Self-study problems: a minibinder against the UspA-family nucleotide-binding protein of Halobacteria

The target is a nucleotide-binding protein of the UspA family from Halobacteria; the sequence shown may be one domain of it.

Target sequence: MSPRSTQPRSSFEDSPVDDPDRVPTVETVLVPVDGSDESTRAVEYAIAIADRYDAGLEALYVLGEEVVRAIEQERIEGDAVAENNRAYLQTIEEMATDRDVPVSTMIAYGFSTQRKTQHPGSVVLDVAEENDADFLVIPREPQTDEPDVLEKAAEYTLLYASQPVLSV
Starting binder, the first best design so far: MDLEAIARDLVELFGAEEVIPSDDPDVYAFFDEDGELDLILVSSPASLRLREEVARLLRSESREAIREELRRQ

Here is the predicted structure of the unmutated complex.
Amino acid sequence: MSPRSTQPRSSFEDSPVDDPDRVPTVETVLVPVDGSDESTRAVEYAIAIADRYDAGLEALYVLGEEVVRAIEQERIEGDAVAENNRAYLQTIEEMATDRDVPVSTMIAYGFSTQRKTQHPGSVVLDVAEENDADFLVIPREPQTDEPDVLEKAAEYTLLYASQPVLSV
Amino acid sequence: MDLEAIARDLVELFGAEEVIPSDDPDVYAFFDEDGELDLILVSSPASLRLREEVARLLRSESREAIREELRRQ
């Protein structure tokens, strides 16, 4: 019968302050991305924030309508798009892991084919609610050749999020 | 969560030349050394009207408009 040892250490090891457990309650940071340099910059900010608060990172890849249509119309290969998205998300996972930030990644469609007034940010807010995200980081100006879908999602998030939002 | 505490943490993490809060601060704008808007932090209690104004100003070409609007609240 092995002797039972327990860790006597608590999170107060280096606590010159009275109660470090009273730090802000940021536990999950969500960042929408589309593979652009602007969204990768947003990930760097989100990781730094998650690291500061001992929080996890959720990265949500938002697919634009034009990419999905191009795959459906066989103008581009769906397997190649999936491989590029996976490689990008692996880069995000490596960035977070290098800072000891827990990370998960998701892909979602940020559009509706049935309405002209599409709100791709509703998918961001739905994912935030589903994953209990309590802090959102959005790119301010995704200046890419392709998508206004992430820009629309970011603006919608700024308008309607129930969580704090940092526009970077 | 205390938005002011978060804003101070953001200054420690990312730096800022100037930080401008709205009244009752529901919004903080962070400017770099070139006077360009760098970050903007919006609280969960911020009103839809304030959020719409921030979104409109983010589309504008003038950082002075953001500075002015936040001081008006």

The structures and binding outcomes below are all computed by a prediction model, and none has been measured.

1. Problem: D38 opens a strand of the binder. What does the substitution D38Q do to predicted affinity for the target? Solution: It reduces it, so D38 stays. D38 forms a salt bridge with the target's R41. Q38 has no charge to offer, and the contact left at this position is a hydrogen bond from its backbone to the target's R140. Losing the charge pair probably explains the drop.

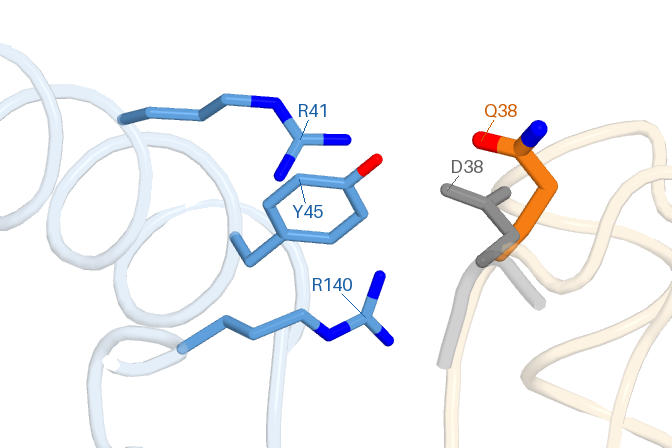
Close-up of D38Q, with the old side chain gray, the new one orange and the target's R41, Y45 and R140 blue. Throughout, dashed lines are the polar contacts of just the one model drawn; the text goes by what most predictions agree on, which may be fewer bonds.

2. Problem: Does D38P push the predicted affinity of the binder up or down? Solution: Down, and the best design so far is unchanged. P38 also gives up the salt bridge with the target's R41 and keeps only a backbone hydrogen bond to R140. Nearby, the binder's L13 trades contact with the target's R52 for contact with A48. Proline is uncharged, so the same inference applies: nothing here answers R41.

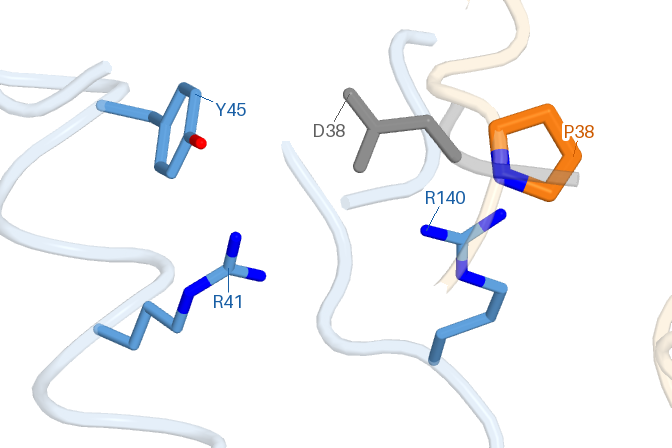
Close-up of D38P, with the target's R41, Y45 and R140 drawn.

3. Problem: L37 sits in the loop just before that strand. Does L37R strengthen or weaken the modelled complex? Solution: It weakens it, and L37 is kept. The backbone hydrogen bond from L37 to the target's R140 disappears. R37 instead lies against the target's R41, one positive charge beside another, and D38 loses its salt bridge with that same R41. Repulsion between like charges is a likely reason, despite small new contacts from S44 and R59.

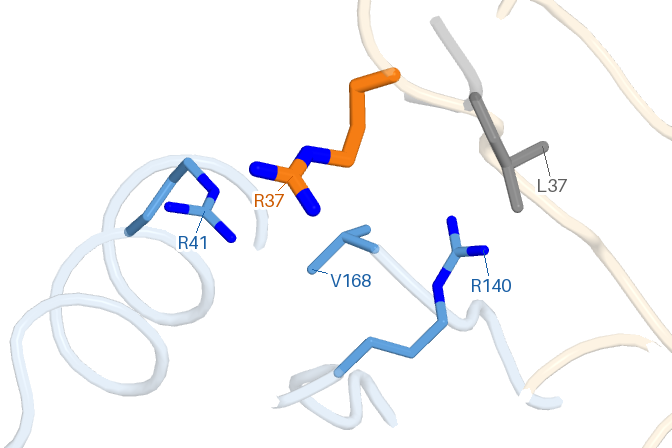
Close-up of L37R, the old binder laid onto the new pose, with the target's R41, R140 and V168 drawn.

4. Problem: V54 lies on the binder's second helix. Is the V54W candidate predicted to bind better than the best design so far? Solution: No, the best design so far is expected to bind better, and V54 remains. V54 rests against the target's L158, whereas W54 settles into no lasting contact with the target. Tryptophan is much larger than valine and may simply not fit in the same space.

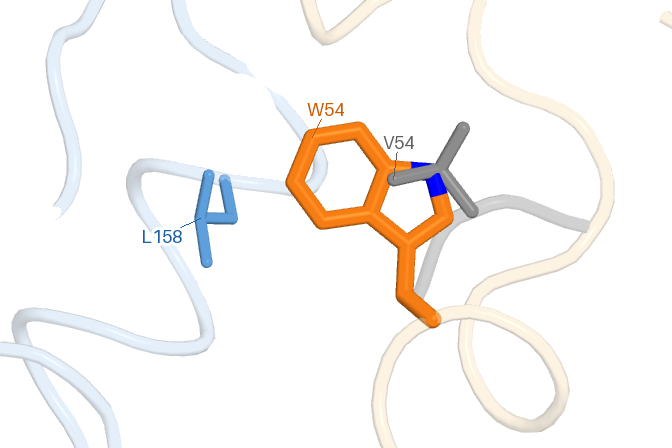
Close-up of V54W, with the target's L158 drawn.

5. Problem: L13 and F14 are neighbors on the binder's first helix. What does L13F/F14V do to predicted affinity? Solution: It reduces it by a large margin, and both residues revert. L13 touches the target's I49 and R52, but F13 touches only A48. F14 covers Y45, A48 and I49, while the smaller V14 reaches only Y45. Contact with I49 is lost at both positions, which plausibly hurts, though this candidate cannot divide the blame.

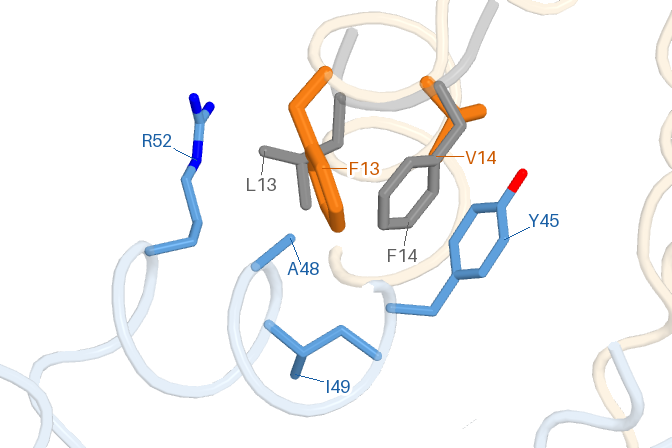
Close-up of L13F/F14V, with the target's Y45, A48, I49 and R52 drawn.

6. Problem: I6 is on the first helix. Does I6V move the predicted affinity up or down? Solution: Neither direction, it seems; the result is about level, and I6 is retained. Both side chains sit against the target's F135. Valine is slightly smaller but just as greasy, which fits the absence of a clear change.

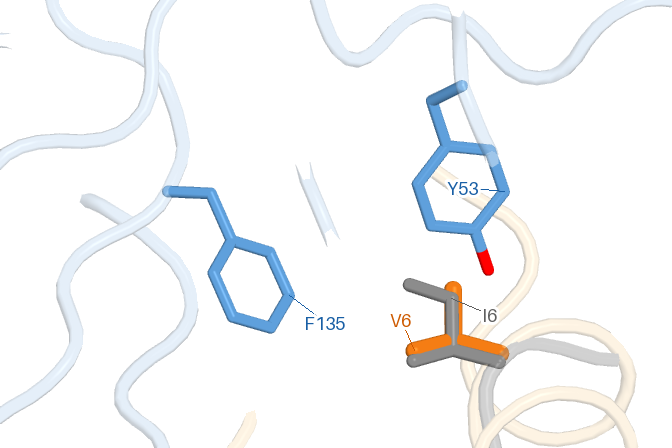
Close-up of I6V, with the target's Y53 and F135 drawn.

7. Problem: Does I6L/E52Q, one substitution on each helix, strengthen or weaken the predicted complex? Solution: It does neither to any clear degree, and neither substitution is carried forward. L6 keeps the target's F135 and adds P24 and Y53. Q52 touches the target's L159, as E52 does. The extra contacts at position 6 bring no visible gain, and the contacts do not say why.

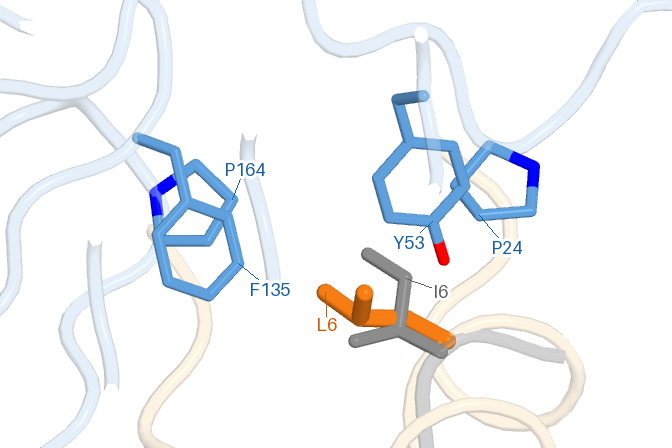
Close-up of I6L from this pair, with the target's P24, Y53, F135 and P164 drawn.

8. Problem: Would L13F/A55L, the second substitution being on helix 2, be preferred over the best design so far? Solution: No, it is predicted to bind less well, and both positions revert. F13 loses the target's I49 and has only marginal contact with R52. L55, by contrast, fills out against E155, L158 and L159, which A55 only grazes. The likely reading is that the loss on helix 1 outweighs the gain on helix 2, but the pair does not prove it.

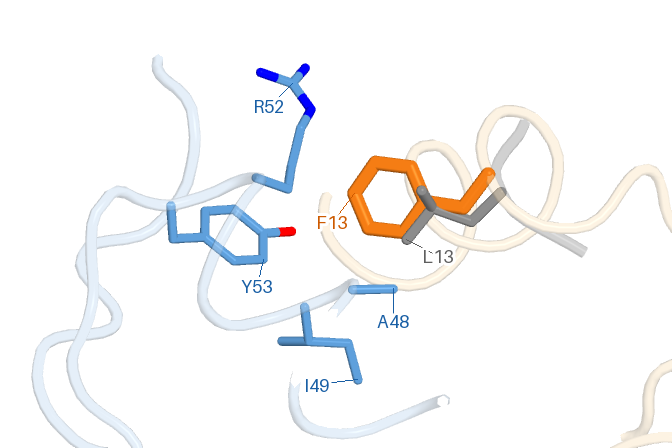
Close-up of L13F from this pair, with the target's A48, I49, R52 and Y53 drawn.

9. Problem: L10 is on the first helix and S44 in a loop. What does L10V/S44D do to predicted affinity? Solution: It leaves it roughly alone, and the best design so far stands. L10 presses on the target's I49 and L166, while the shorter V10 only brushes L166. S44 touches Q163, and D44 touches S162 instead. I6 also gains the target's P164, so small losses and gains may offset one another.

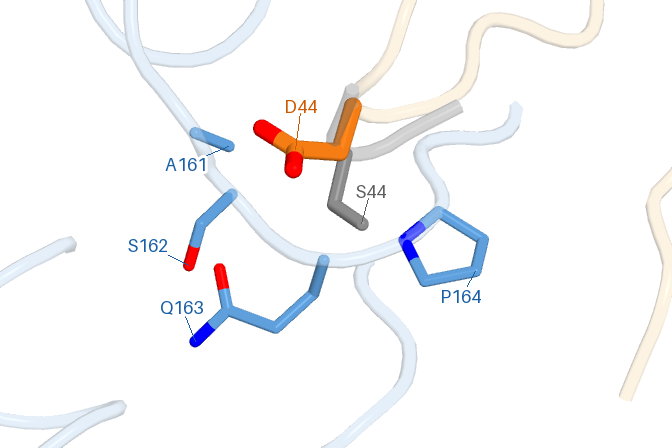
Close-up of S44D from this pair, with the target's A161, S162, Q163 and P164 drawn.

10. Problem: Does D38I/L41H, both on the same strand, push predicted affinity up or down? Solution: Down, and far down; neither substitution is kept. I38 swaps the salt bridge with the target's R41 for contact with Y45, L166 and V168. H41 leaves F135 and L166 for L158 and V165. The whole binder shifts on the target, so no single contact explains the fall. Still, replacing greasy L41 with a polar histidine probably does not help.

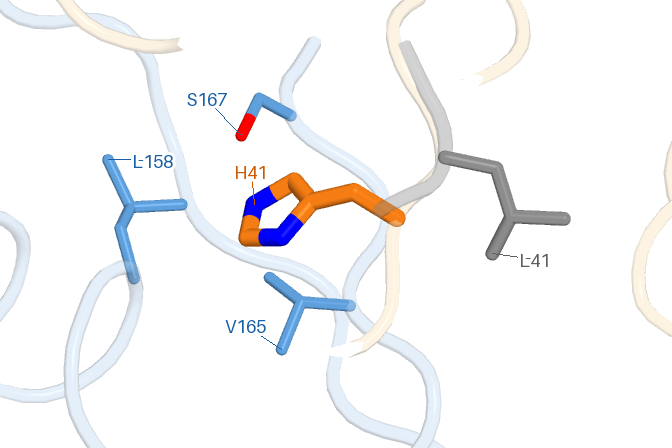
Close-up of L41H from this pair, the old binder laid onto the new pose, with the target's L158, V165 and S167 drawn.

11. Problem: Now L13F is tried alone. Does it strengthen or weaken the predicted complex? Solution: It weakens it greatly, and L13 stays. F13 touches the target's A48 and R52 but not I49, and loss of I49 is common to all three candidates carrying F13. The bulkier aromatic ring appears to suit this spot less well than leucine, even though S44 gains a hydrogen bond to the backbone of the target's S162.

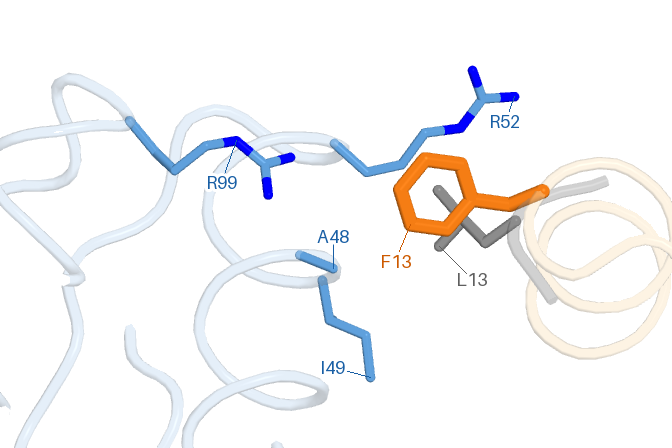
Close-up of L13F, with the target's A48, I49, R52 and R99 drawn.

12. Problem: A55 and L58 are both on helix 2. Would A55I/L58R be preferred over the best design so far? Solution: Yes, it is predicted to bind better, and both substitutions are carried forward. I55 sits firmly against the target's E155, L158 and L159, which A55 only grazes. L58 touches R140; R58 keeps that contact and adds L158, a hydrogen bond to S167 and another to the backbone of P139. More greasy surface and more polar bonding could each contribute, but the pair does not separate them.

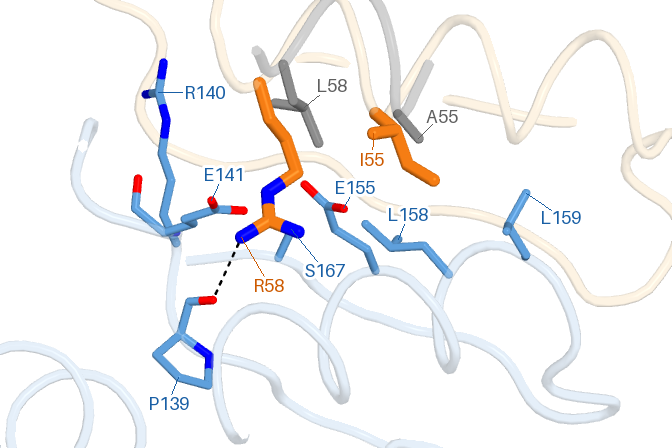
Close-up of A55I/L58R, with the target's P139, R140, E141, E155, L158, L159 and S167 drawn.

13. Problem: What does F14Q/V42I, on helix 1 and the neighboring strand, do to predicted affinity? Solution: It reduces it by a wide margin, and both revert. Q14 forms a hydrogen bond with the target's Y45 but gives up A48 and I49. I42 keeps its backbone pairing with V165 and adds side-chain contact there. L13 also loses I49 and R52. Polar glutamine in a greasy patch is a plausible cause, though V42I is not cleared.

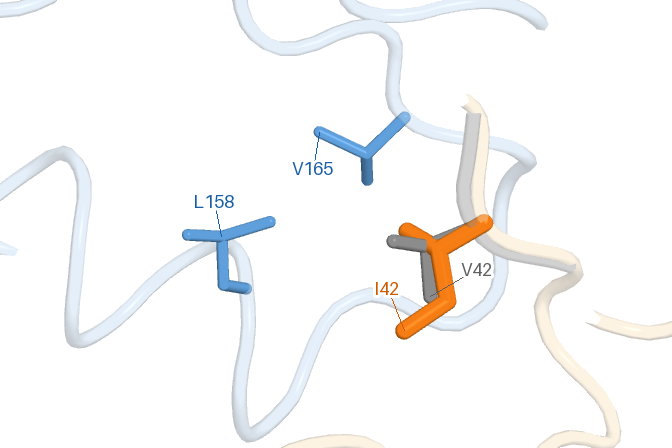
Close-up of V42I from this pair, with the target's L158 and V165 drawn.

14. Problem: S62 lies in a loop after helix 2. Does S62D push predicted affinity up or down? Solution: Up, and D62 is carried forward. Neither S62 nor D62 has a lasting contact with the target. Elsewhere, L37 now touches the target's Y45, L39 gains L166, and D38 gives up its salt bridge with R41 for a backbone hydrogen bond to R140. These contacts do not explain how D62 helps.

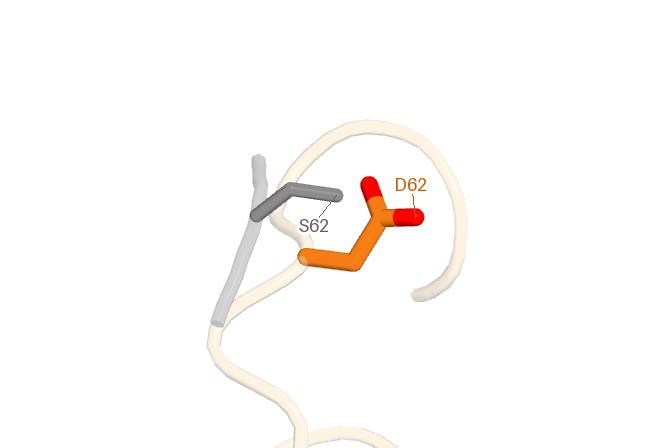
Close-up of S62D; no target residue is close enough to be drawn.

15. Problem: R51 and R59 are both on helix 2. Does R51Q/R59D strengthen or weaken the predicted complex? Solution: It weakens it severely, and both arginines stay. R51 hydrogen-bonds to the backbone of the target's L158 and L159; Q51 keeps only L159. R59 has a salt bridge with D145 and contacts Q143 and T144, while D59 merely grazes Q143. Putting a negative charge near D145 probably hurts, but the binder also shifts and the two effects are not separated.

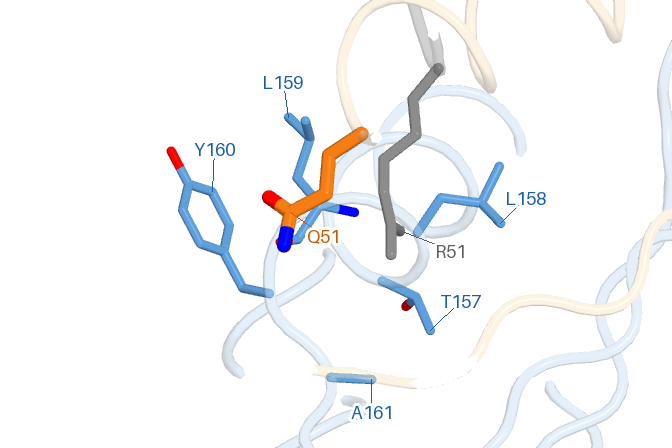
Close-up of R51Q from this pair, with the target's T157, L158, L159, Y160 and A161 drawn.

16. Problem: Would R58G, on helix 2, be preferred over the best design so far? Solution: No, the best design so far is predicted to bind better, and R58 stays. R58 holds a salt bridge with the target's E141 and hydrogen bonds to S167, despite lying near the like-charged R140. G58 has no side chain to do any of this and only grazes R140. Losing those polar contacts is the likely cause.

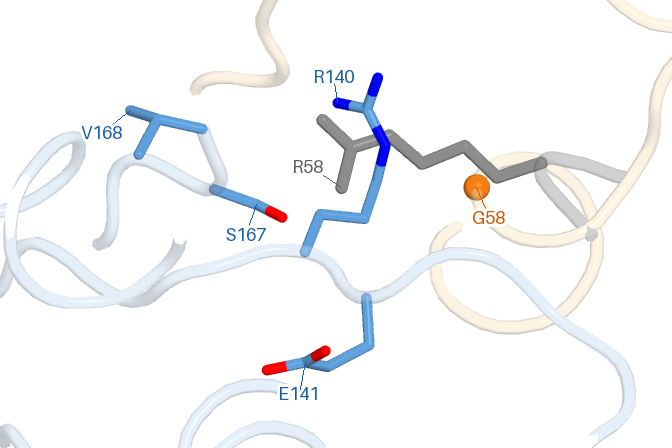
Close-up of R58G, with the target's R140, E141, S167 and V168 drawn.

17. Problem: What does R51Y, on helix 2, do to predicted affinity? Solution: It reduces it by a large margin, and R51 stays. Y51 touches the target's E155, L158 and L159 and hydrogen-bonds to E155, but it loses R51's hydrogen bonds to the backbone of L158 and L159. L37 and L39 also lose contacts. Tyrosine carries no positive charge and seems a poor stand-in for arginine here.

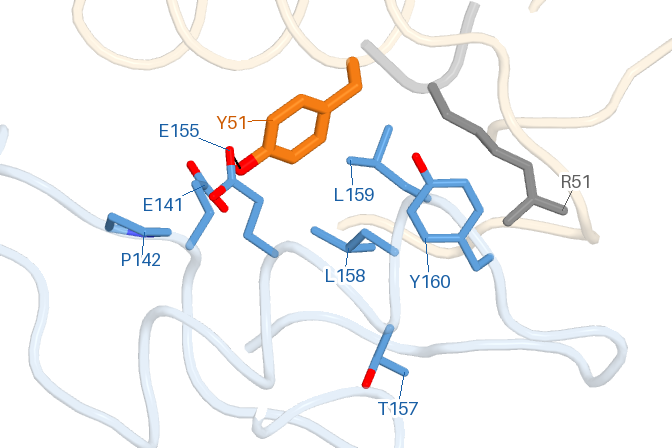
Close-up of R51Y, with the target's E141, P142, E155, T157, L158, L159 and Y160 drawn.

The overall best design is therefore the start with A55I, L58R and S62D, and it is predicted to bind far better than the start.

Final binder: MDLEAIARDLVELFGAEEVIPSDDPDVYAFFDEDGELDLILVSSPASLRLREEVIRLRRSEDREAIREELRRQ

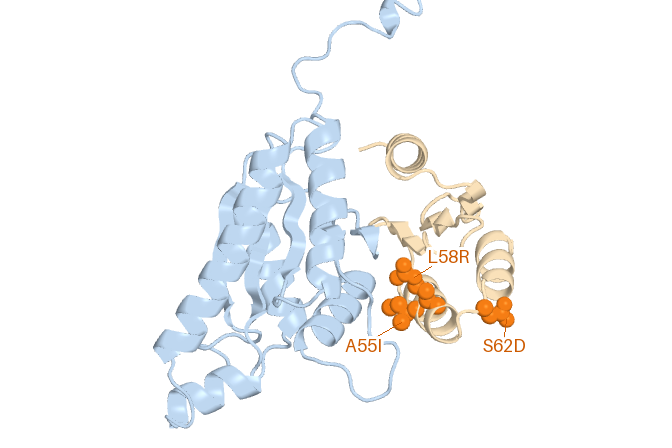
The whole final complex, target pale blue and binder pale orange, with side chains that differ from the start as orange spheres.

What does this target want from a binder? On helix 1, the predictions favor leucine at 13, against the target's I49 and R52; phenylalanine there does poorly every time. They also favor keeping F14 over Y45, A48 and I49, although both of its replacements are tested only alongside other substitutions. Position 6 tolerates isoleucine, valine or leucine against F135.

On the strand, aspartate at 38 outranks every replacement tried. Its salt bridge with R41 cannot be the whole story, since the final model lacks it. Avoid adding positive charge at 37, near R41. A greasy residue at 41 looks sensible, but L41H is never tested alone.

On helix 2, the predictions favor arginine at 51, for the backbone of L158 and L159, and at 58, for E141 and S167. Arginine at 59 suits D145, though that rests on a paired test. Isoleucine at 55 fits against L158 and L159, but its own share of the gain is unproven. Avoid tryptophan at 54. Aspartate at 62 is favored for reasons the contacts do not show.